Engineer: The target is a metal-sulfur cluster assembly factor from Verrucomicrobiota, possibly just one domain of it.

Target sequence: MIREEALWEALRRVVDPELGCNIVDLGLVYELECREDRVRVHMTTTNPGCPLEGVLVAGAQQALLSVPGVTEAEVIVVHDPPWHPGLVRPEGWSDLHARD

Starting nanobody, numbered sequentially along the chain: QVQLQESGGGLVQAGGSLRLSCAASEHDDGIELLGWFRQAPGKEREFVAAIELESDSTYYADSVKGRFTISRDNAKRTQYLQMSSLKPEDTAVYYCAALEYTVLGGRPRLTVYWGQGTQVTVSS

Folding the sequences together gives this model.
């Protein structure tokens, strides 16, 4: 019905506007659950109280809703465990390229 | 700005060992992880190993796990990649890297510093 890989692909389109890297490769997505036509994501931000939290949540929600078969998407922000740079996936290192 | 300098690359026979070194030009308190990547001809750059500075936790690509060991010496601002049981498929340009995370004025920044690369060639 809903392909989980399509949900991950959709989330990879959500880019943190401050860091320039997608939220999956940054390690911001802690949990993805899909039941029938409903999707739930637990995610975090790099800083508690980040002013961009709402932008990231809205972006994640819209991305999930863009996947065929998804009628409801819930994005829950959590801060336990706290994010740290060690959660950045290896794929994210290559995408971050140093600025010259 | 931090600059990374690799050394220790070269030609080695299959089954042999080699130790790569990477020195940072200056201290940077924002550096949180150190790592190694490699790129073989005609392939994309791939992750090899990483170490977190705070915890000393290490991470390895499956293809090198058990054969390669990442380590560091903070006093010398140097990271190392000990490579053992080398295979011809380990032939690549090896790049050291450092991931910097800073928050300036409430704005987070992630920056990756890359070395220039050092050639490792494993002959049969």
């Amino acid at each position: 019905m809903i392909r989980e890989e399509a949900l991950w692909e959709a989330l990879r389109r959500v880019v943190d506007p401050e860091l320039g890297c997608n939220i999956v490769d940054l390690g911001l997505v802690y949990e993805l659950e899909c039941r029938e036509d409903r999707v739930r994501v637990h995610m975090t931000t790099t800083n508690p109280g980040c002013p961009l939290e709402g932008v990231l949540v809205a972006g994640a929600q819209q991305a999930l809703l863009s996947v065929p078969g998804v009628t409801e998407a819930e994005v829950i922000v959590v801060h336990d465990p706290p994010w740290h740079p060690g959660l950045v996936r290896p794929e994210g290192w290559s995408d971050l390229h140093a600025r010259d | 700005q931090v600059q990374l300098q690799e050394s220790g690359g070269g030609l080695v026979q299959a089954g042999g060992s080699l130790r790569l070194s990477c020195a940072a030009s200056e201290h940077d308190d924002g550096i949180e992880l150190l790592g190694w990547f490699r790129q073989a001809p005609g392939k994309e750059r791939e992750f090899v190993a990483a170490i977190e500075l705070e915890s000393d936790s290490t991470y390895y690509a499956d293809s090198v796990k058990g054969r390669f060991t990442i380590s560091r010496d903070n006093a010398k601002r140097t990271q190392y990649l000990q490579m053992s049981s080398l295979k011809p498929e380990d032939t690549a340009v090896y790049y050291c890297a450092a991931l910097e995370y800073t928050v300036l004025g409430g704005r987070p920044r992630l920056t990756v510093y890359w070395g220039q690369g050092t050639q490792v060639t494993v002959s049969s």

Analyst: The structures and outcomes here are all computed predictions, with no affinity measurements behind them.

Engineer: The first step is Y101→M + P108→V + L110→Y, all in the binder's CDR3. How does it fare?

Analyst: It ranks far worse than the starting design, which remains the parent, meaning the best design so far. In the parent, Y101 rests against target W83 and P85, P108 against target L19, and L110 against target L19 and L96. The variant cannot be placed on the target with confidence. Several nonpolar contacts are disturbed together, so no single change can be blamed.

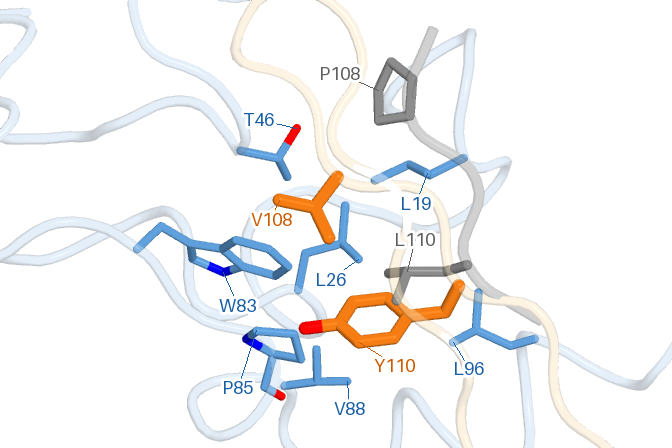
L110→Y and P108→V laid onto the parent's pose near target L19, V88 and L96, with old side chains gray, new ones orange and target residues blue. Dashes in these pictures mark polar contacts in a single prediction; the text counts only contacts that most of the models share.

Engineer: What about V112→A, further along CDR3?

Analyst: Predicted binding is sharply reduced, and the change is dropped. The valine sits against target W93 and L96, while the alanine variant has no reliable docking. Alanine lacks valine's branching methyl groups, so it probably leaves this hydrophobic patch underfilled.

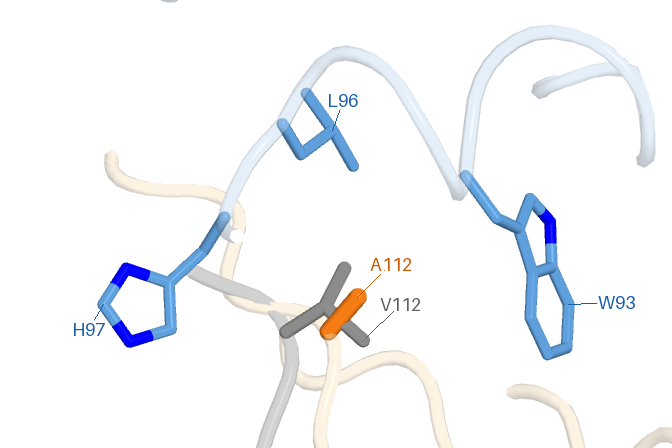
V112→A beside target W93, L96 and H97.

Engineer: And A50→L in CDR2?

Analyst: That ranks better and becomes the parent. The alanine makes no consistent contact, whereas leucine reaches target P90. A proline ring offers a nonpolar face, and the longer side chain plausibly helps by covering it.

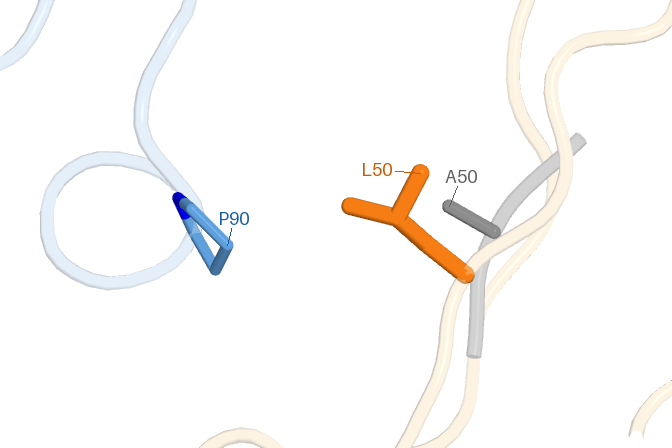
A50→L next to target P90.

Engineer: Next is E32→W + Y101→V + R109→E, spanning CDR1 and CDR3.

Analyst: The model finds it far less likely to bind, so we keep the parent. There, E32 leans on target P85, Y101 on target W83 and P85, and R109 only grazes target L19. No dependable complex emerges for the variant. Losing the tyrosine ring is a suspect, but the added bulk at 32 or the charge reversal at 109 could also matter.

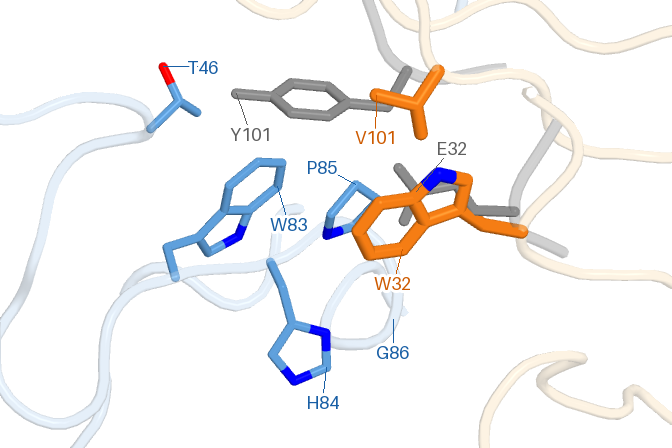
Y101→V and E32→W near target W83, H84 and P85.

Engineer: What does T111→S do in CDR3?

Analyst: It outperforms the parent in silico and is carried forward. Threonine only brushes target H97 and R99, but serine settles against both, and binder E100 gains a salt bridge to target R99. Serine keeps the hydroxyl and sheds a methyl group, which may let this stretch of the target lie closer.

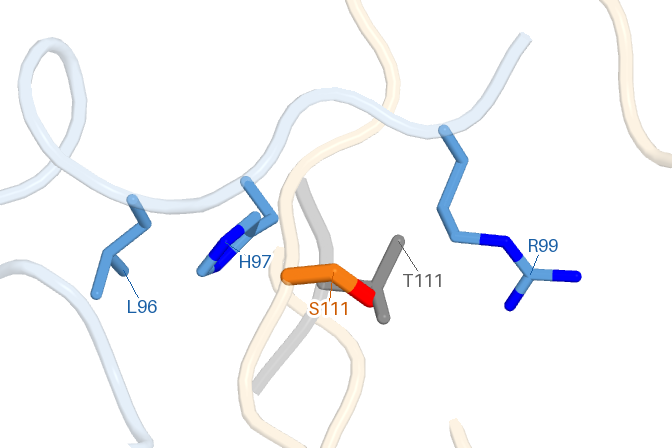
T111→S alongside target L96, H97 and R99.

Engineer: And S111→R at the same position?

Analyst: It is expected to hurt, so serine stays. Arginine contacts target A98 instead of H97 and R99. The salt bridge from binder E100 disappears, as do the backbone hydrogen bonds linking binder V112 to target H97 and R99. A long, positive side chain probably crowds this segment and may repel target R99.

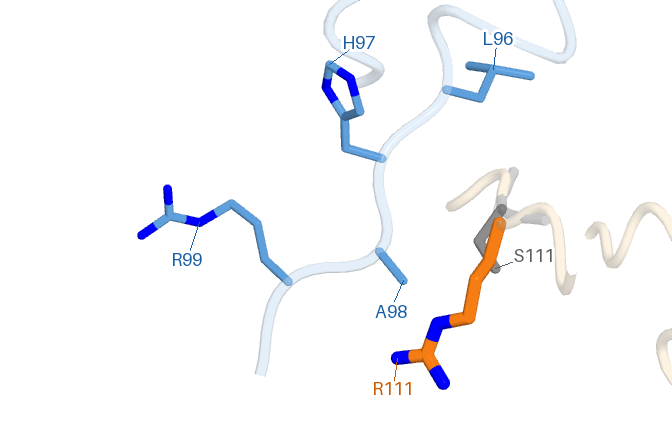
S111→R among target L96, H97, A98 and R99.

Engineer: How does Y101→D do on its own?

Analyst: It ranks far below the parent and is discarded. The tyrosine lies against target W83 and P85, and with aspartate the model loses any confident placement. A short, charged group is a poor substitute for an aromatic ring against those ring surfaces. Every replacement so far removes the aromatic ring, but this one shows the position matters by itself.

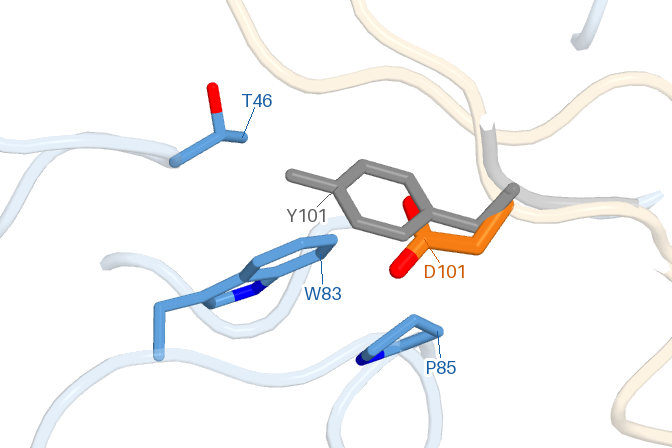
Y101→D laid onto the parent's pose, with target T46, W83 and P85.

Engineer: Now E32→Y + L33→Q in CDR1, plus L104→T in CDR3?

Analyst: Predicted binding is greatly improved, and all three enter the parent. Tyrosine 32 touches target P85, as the glutamate did. L33 lay against target P85, G86 and W93; glutamine still rests on G86 and W93 and adds hydrogen bonds to the backbone of target P85, G86 and V88. Neither residue at 104 makes steady contact.

Elsewhere, binder E52 picks up target G86, binder L110 trades target W83 for V88, and binder R107 loses its salt bridge to target E18. Glutamine's amide can both donate and accept hydrogen bonds, making it an appealing explanation, but this step does not isolate it.

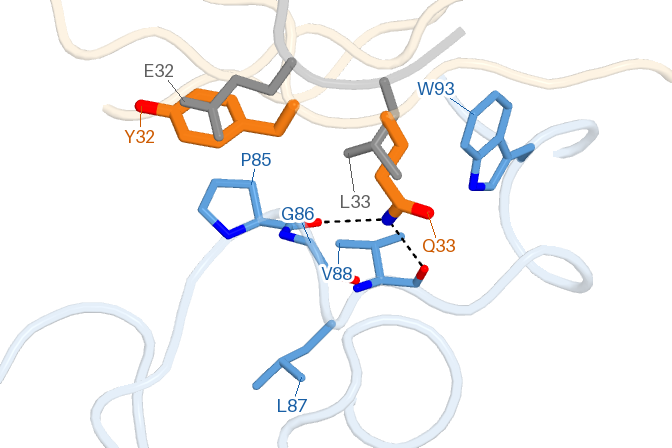
L33→Q and E32→Y by target P85, G86, V88 and W93.

Engineer: What happens with Y32→Q + L50→A + S111→T?

Analyst: It underperforms in silico, and the parent is unchanged. Position 32 still meets target P85, and even alanine at 50 touches target P90 here. Threonine at 111, however, loses the serine's hold on target H97 and R99, and binder E100's salt bridge goes too. That mirrors the earlier threonine-to-serine result, though the other changes may share the cost.

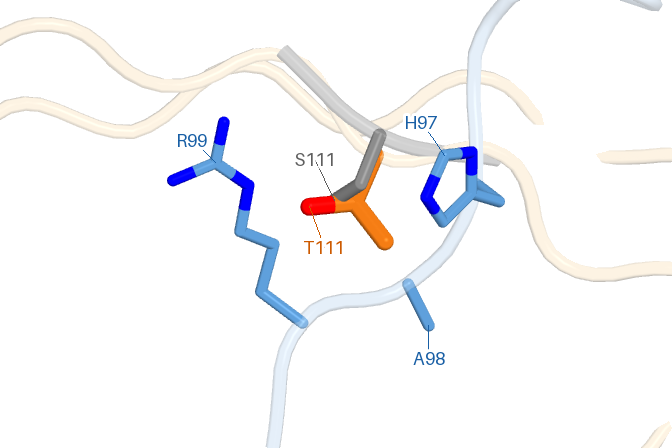
S111→T near target H97, A98 and R99.

Engineer: Then G35→Y in CDR1, with L99→F + E100→D in CDR3?

Analyst: The combination ranks far worse and is set aside. In the parent, G35 just skims target W93, L99 nestles against target V88 and W93, and E100 pairs with target R99. The variant yields no trustworthy arrangement. The added rings might crowd the tryptophan, and aspartate might fall short of the arginine, but these effects cannot be separated.

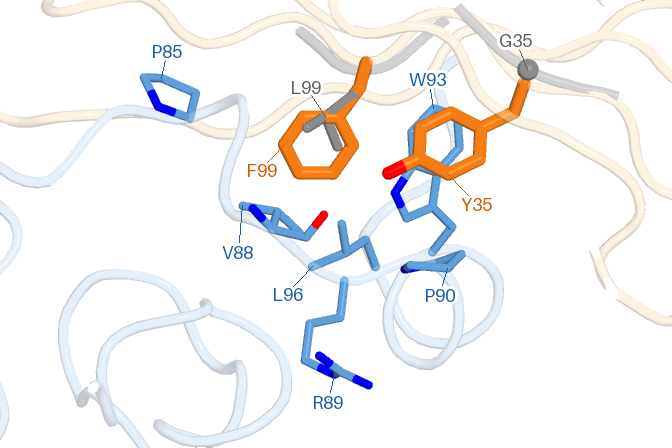
L99→F and G35→Y laid onto the parent's pose around target V88, P90 and W93.

Engineer: What about G35→E alone?

Analyst: By the model it is much less likely to bind, so glycine stays. The light contact with target W93 gives way to a complex that cannot be modelled confidently. Glycine has no side chain, and may be leaving room that the tryptophan needs. Glutamate would put both bulk and charge there.

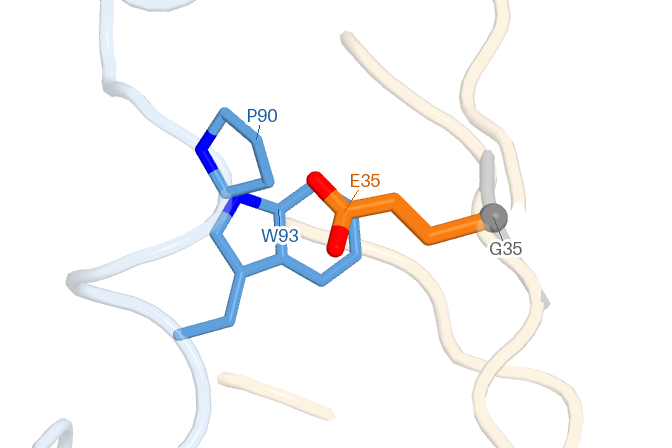
G35→E laid onto the parent's pose, beside target P90 and W93.

Engineer: And binder A98→Q, near the start of CDR3?

Analyst: Predicted binding falls steeply, and alanine is retained. It makes only glancing contact with target W93, yet the glutamine variant finds no convincing fit. So faint a contact does not explain the loss; perhaps the larger side chain disturbs how the base of CDR3 folds.

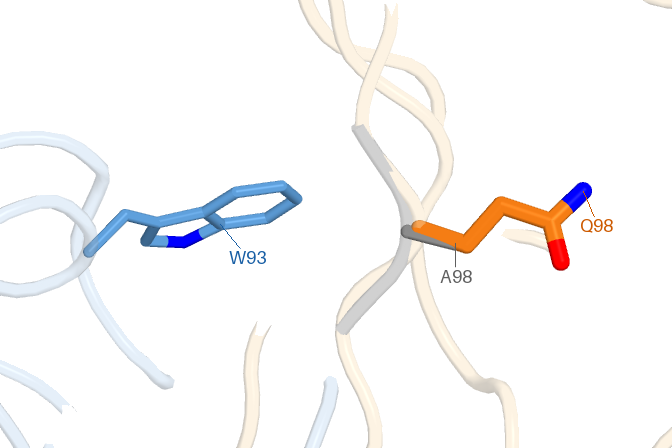
A98→Q laid onto the parent's pose, with target W93.

Engineer: How does binder L99→I compare?

Analyst: It ranks worse, so leucine remains. Leucine touches target V88 and W93, while isoleucine keeps only W93. Binder S111 also loses target H97, and binder V112 loses target W93. The side chains are isomers, but isoleucine branches closer to the backbone, which suggests that shape matters here as well as hydrophobicity.

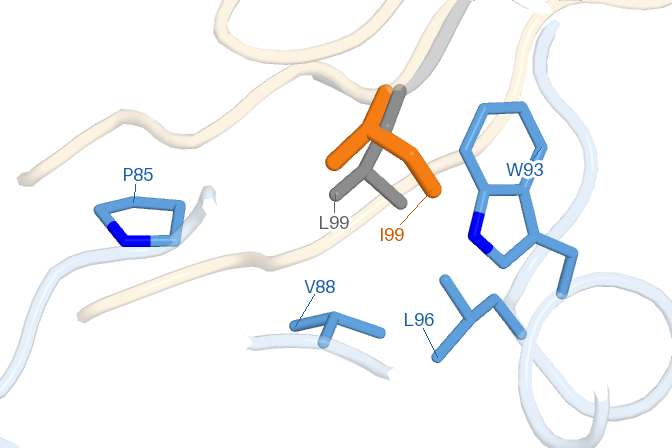
L99→I amid target P85, V88, W93 and L96.

Engineer: And the same swap in CDR2, L53→I?

Analyst: Predicted binding is essentially unchanged, and the parent stands. Neither side chain contacts the target consistently, so the different branching probably has nothing at the interface to disturb.

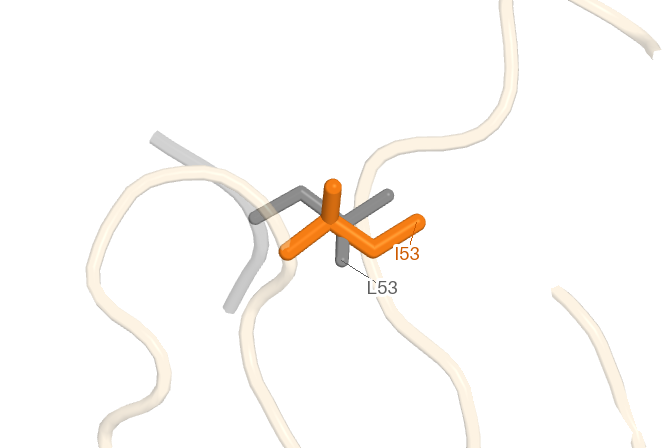
L53→I, with no target residue close enough to be drawn.

Engineer: What comes of Y32→F + L50→M + Y113→F, one change in each CDR?

Analyst: It badly underperforms in silico and is not adopted. The phenylalanines keep the tyrosines' contacts, 32 with target P85 and 113 with target R99. Methionine retains target P90 and also reaches W93. Binder Q1 gains a hydrogen bond to the backbone of target D100, while binder S111 loses target H97. These modest differences do not account for so large a drop, and it cannot be pinned on the missing hydroxyls or the methionine.

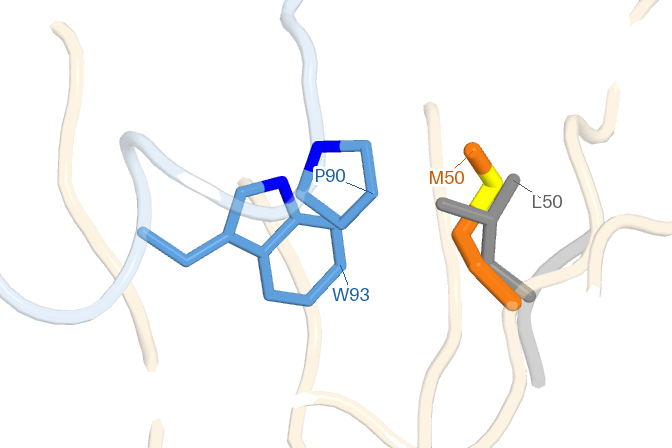
L50→M next to target P90 and W93.

Engineer: What about V112→M?

Analyst: It is expected to hurt a great deal, so valine stays. Methionine preserves the contacts with target W93 and L96 and the backbone hydrogen bonds to target H97 and R99. Neighbouring binder S111 loses target H97, which hardly explains the size of the effect. Since smaller alanine also fares poorly, the site seems to suit valine's compact, branched shape, which also favors an extended backbone.

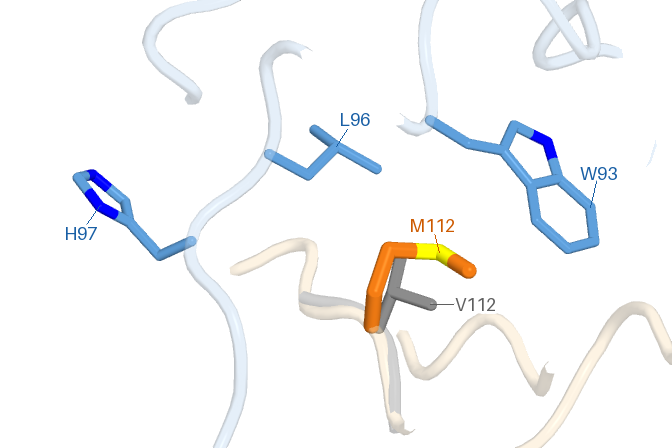
V112→M with target W93, L96 and H97.

Engineer: And G35→S?

Analyst: It ranks far worse, and glycine is kept. Serine loses the light touch on target W93, and the binder shifts on the target. Binder Y32 leaves target P85 and hydrogen-bonds to the backbone of target T46. Binder Q33 gives up its bonds to target P85 and G86 and finds the backbone of target W83, while binder F37 meets target H84. Together with the glutamate and tyrosine variants, this suggests that the parent's binding mode has little room for even a small side chain at 35.

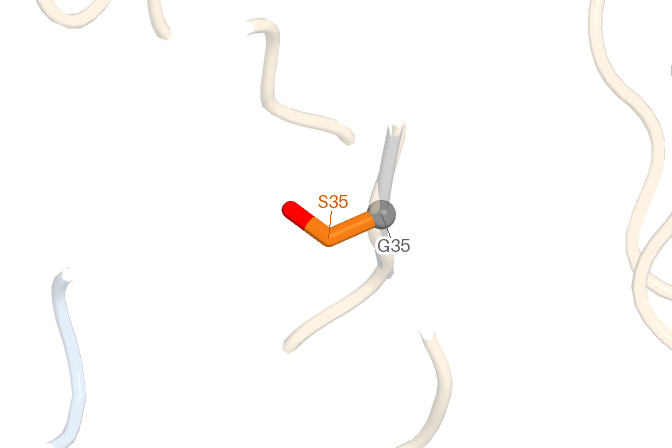
G35→S, with the parent laid onto the new pose and no target residue close enough to be drawn.

Engineer: Which design comes out best overall?

Analyst: The one carrying E32→Y + L33→Q + A50→L + L104→T + T111→S. It ranks far better than the start, with a confidently predicted interface.

Its sequence is: QVQLQESGGGLVQAGGSLRLSCAASEHDDGIYQLGWFRQAPGKEREFVALIELESDSTYYADSVKGRFTISRDNAKRTQYLQMSSLKPEDTAVYYCAALEYTVTGGRPRLSVYWGQGTQVTVSS

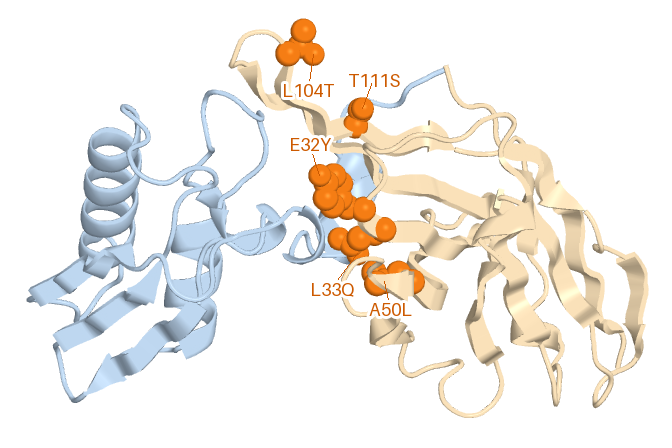
The whole final complex, with the target pale blue, the binder pale orange and side chains that differ from the start as orange spheres.

Engineer: So what does this target want from a binder?

Analyst: The predictions favor a closely fitted, mostly nonpolar surface around target W93, supplied by binder F37, A97, L99, V112 and W114. Leucine is preferred at binder 99 and valine at 112, with glycine at 35 and alanine at 98 nearby. Binder F47 and L50 cover target P90, aromatic Y101 lies on target W83 and P85, and P108 and L110 extend the contact to target L19, V88 and L96.

They also favor polar partners along the target's loops. Binder Q33 bonds to the backbone of target P85, G86 and V88, beside Y32, although their benefit is only seen as part of a joint change. A small serine at binder 111 suits target H97 and R99, where binder V112 pairs backbone to backbone and binder E100 supplies a negative charge for R99.

By the model, the things to avoid are side chains at binder 35, extra bulk at 98 or 111, an acid in place of the ring at 101, and reshaping 99 or 112, even with another hydrophobic residue.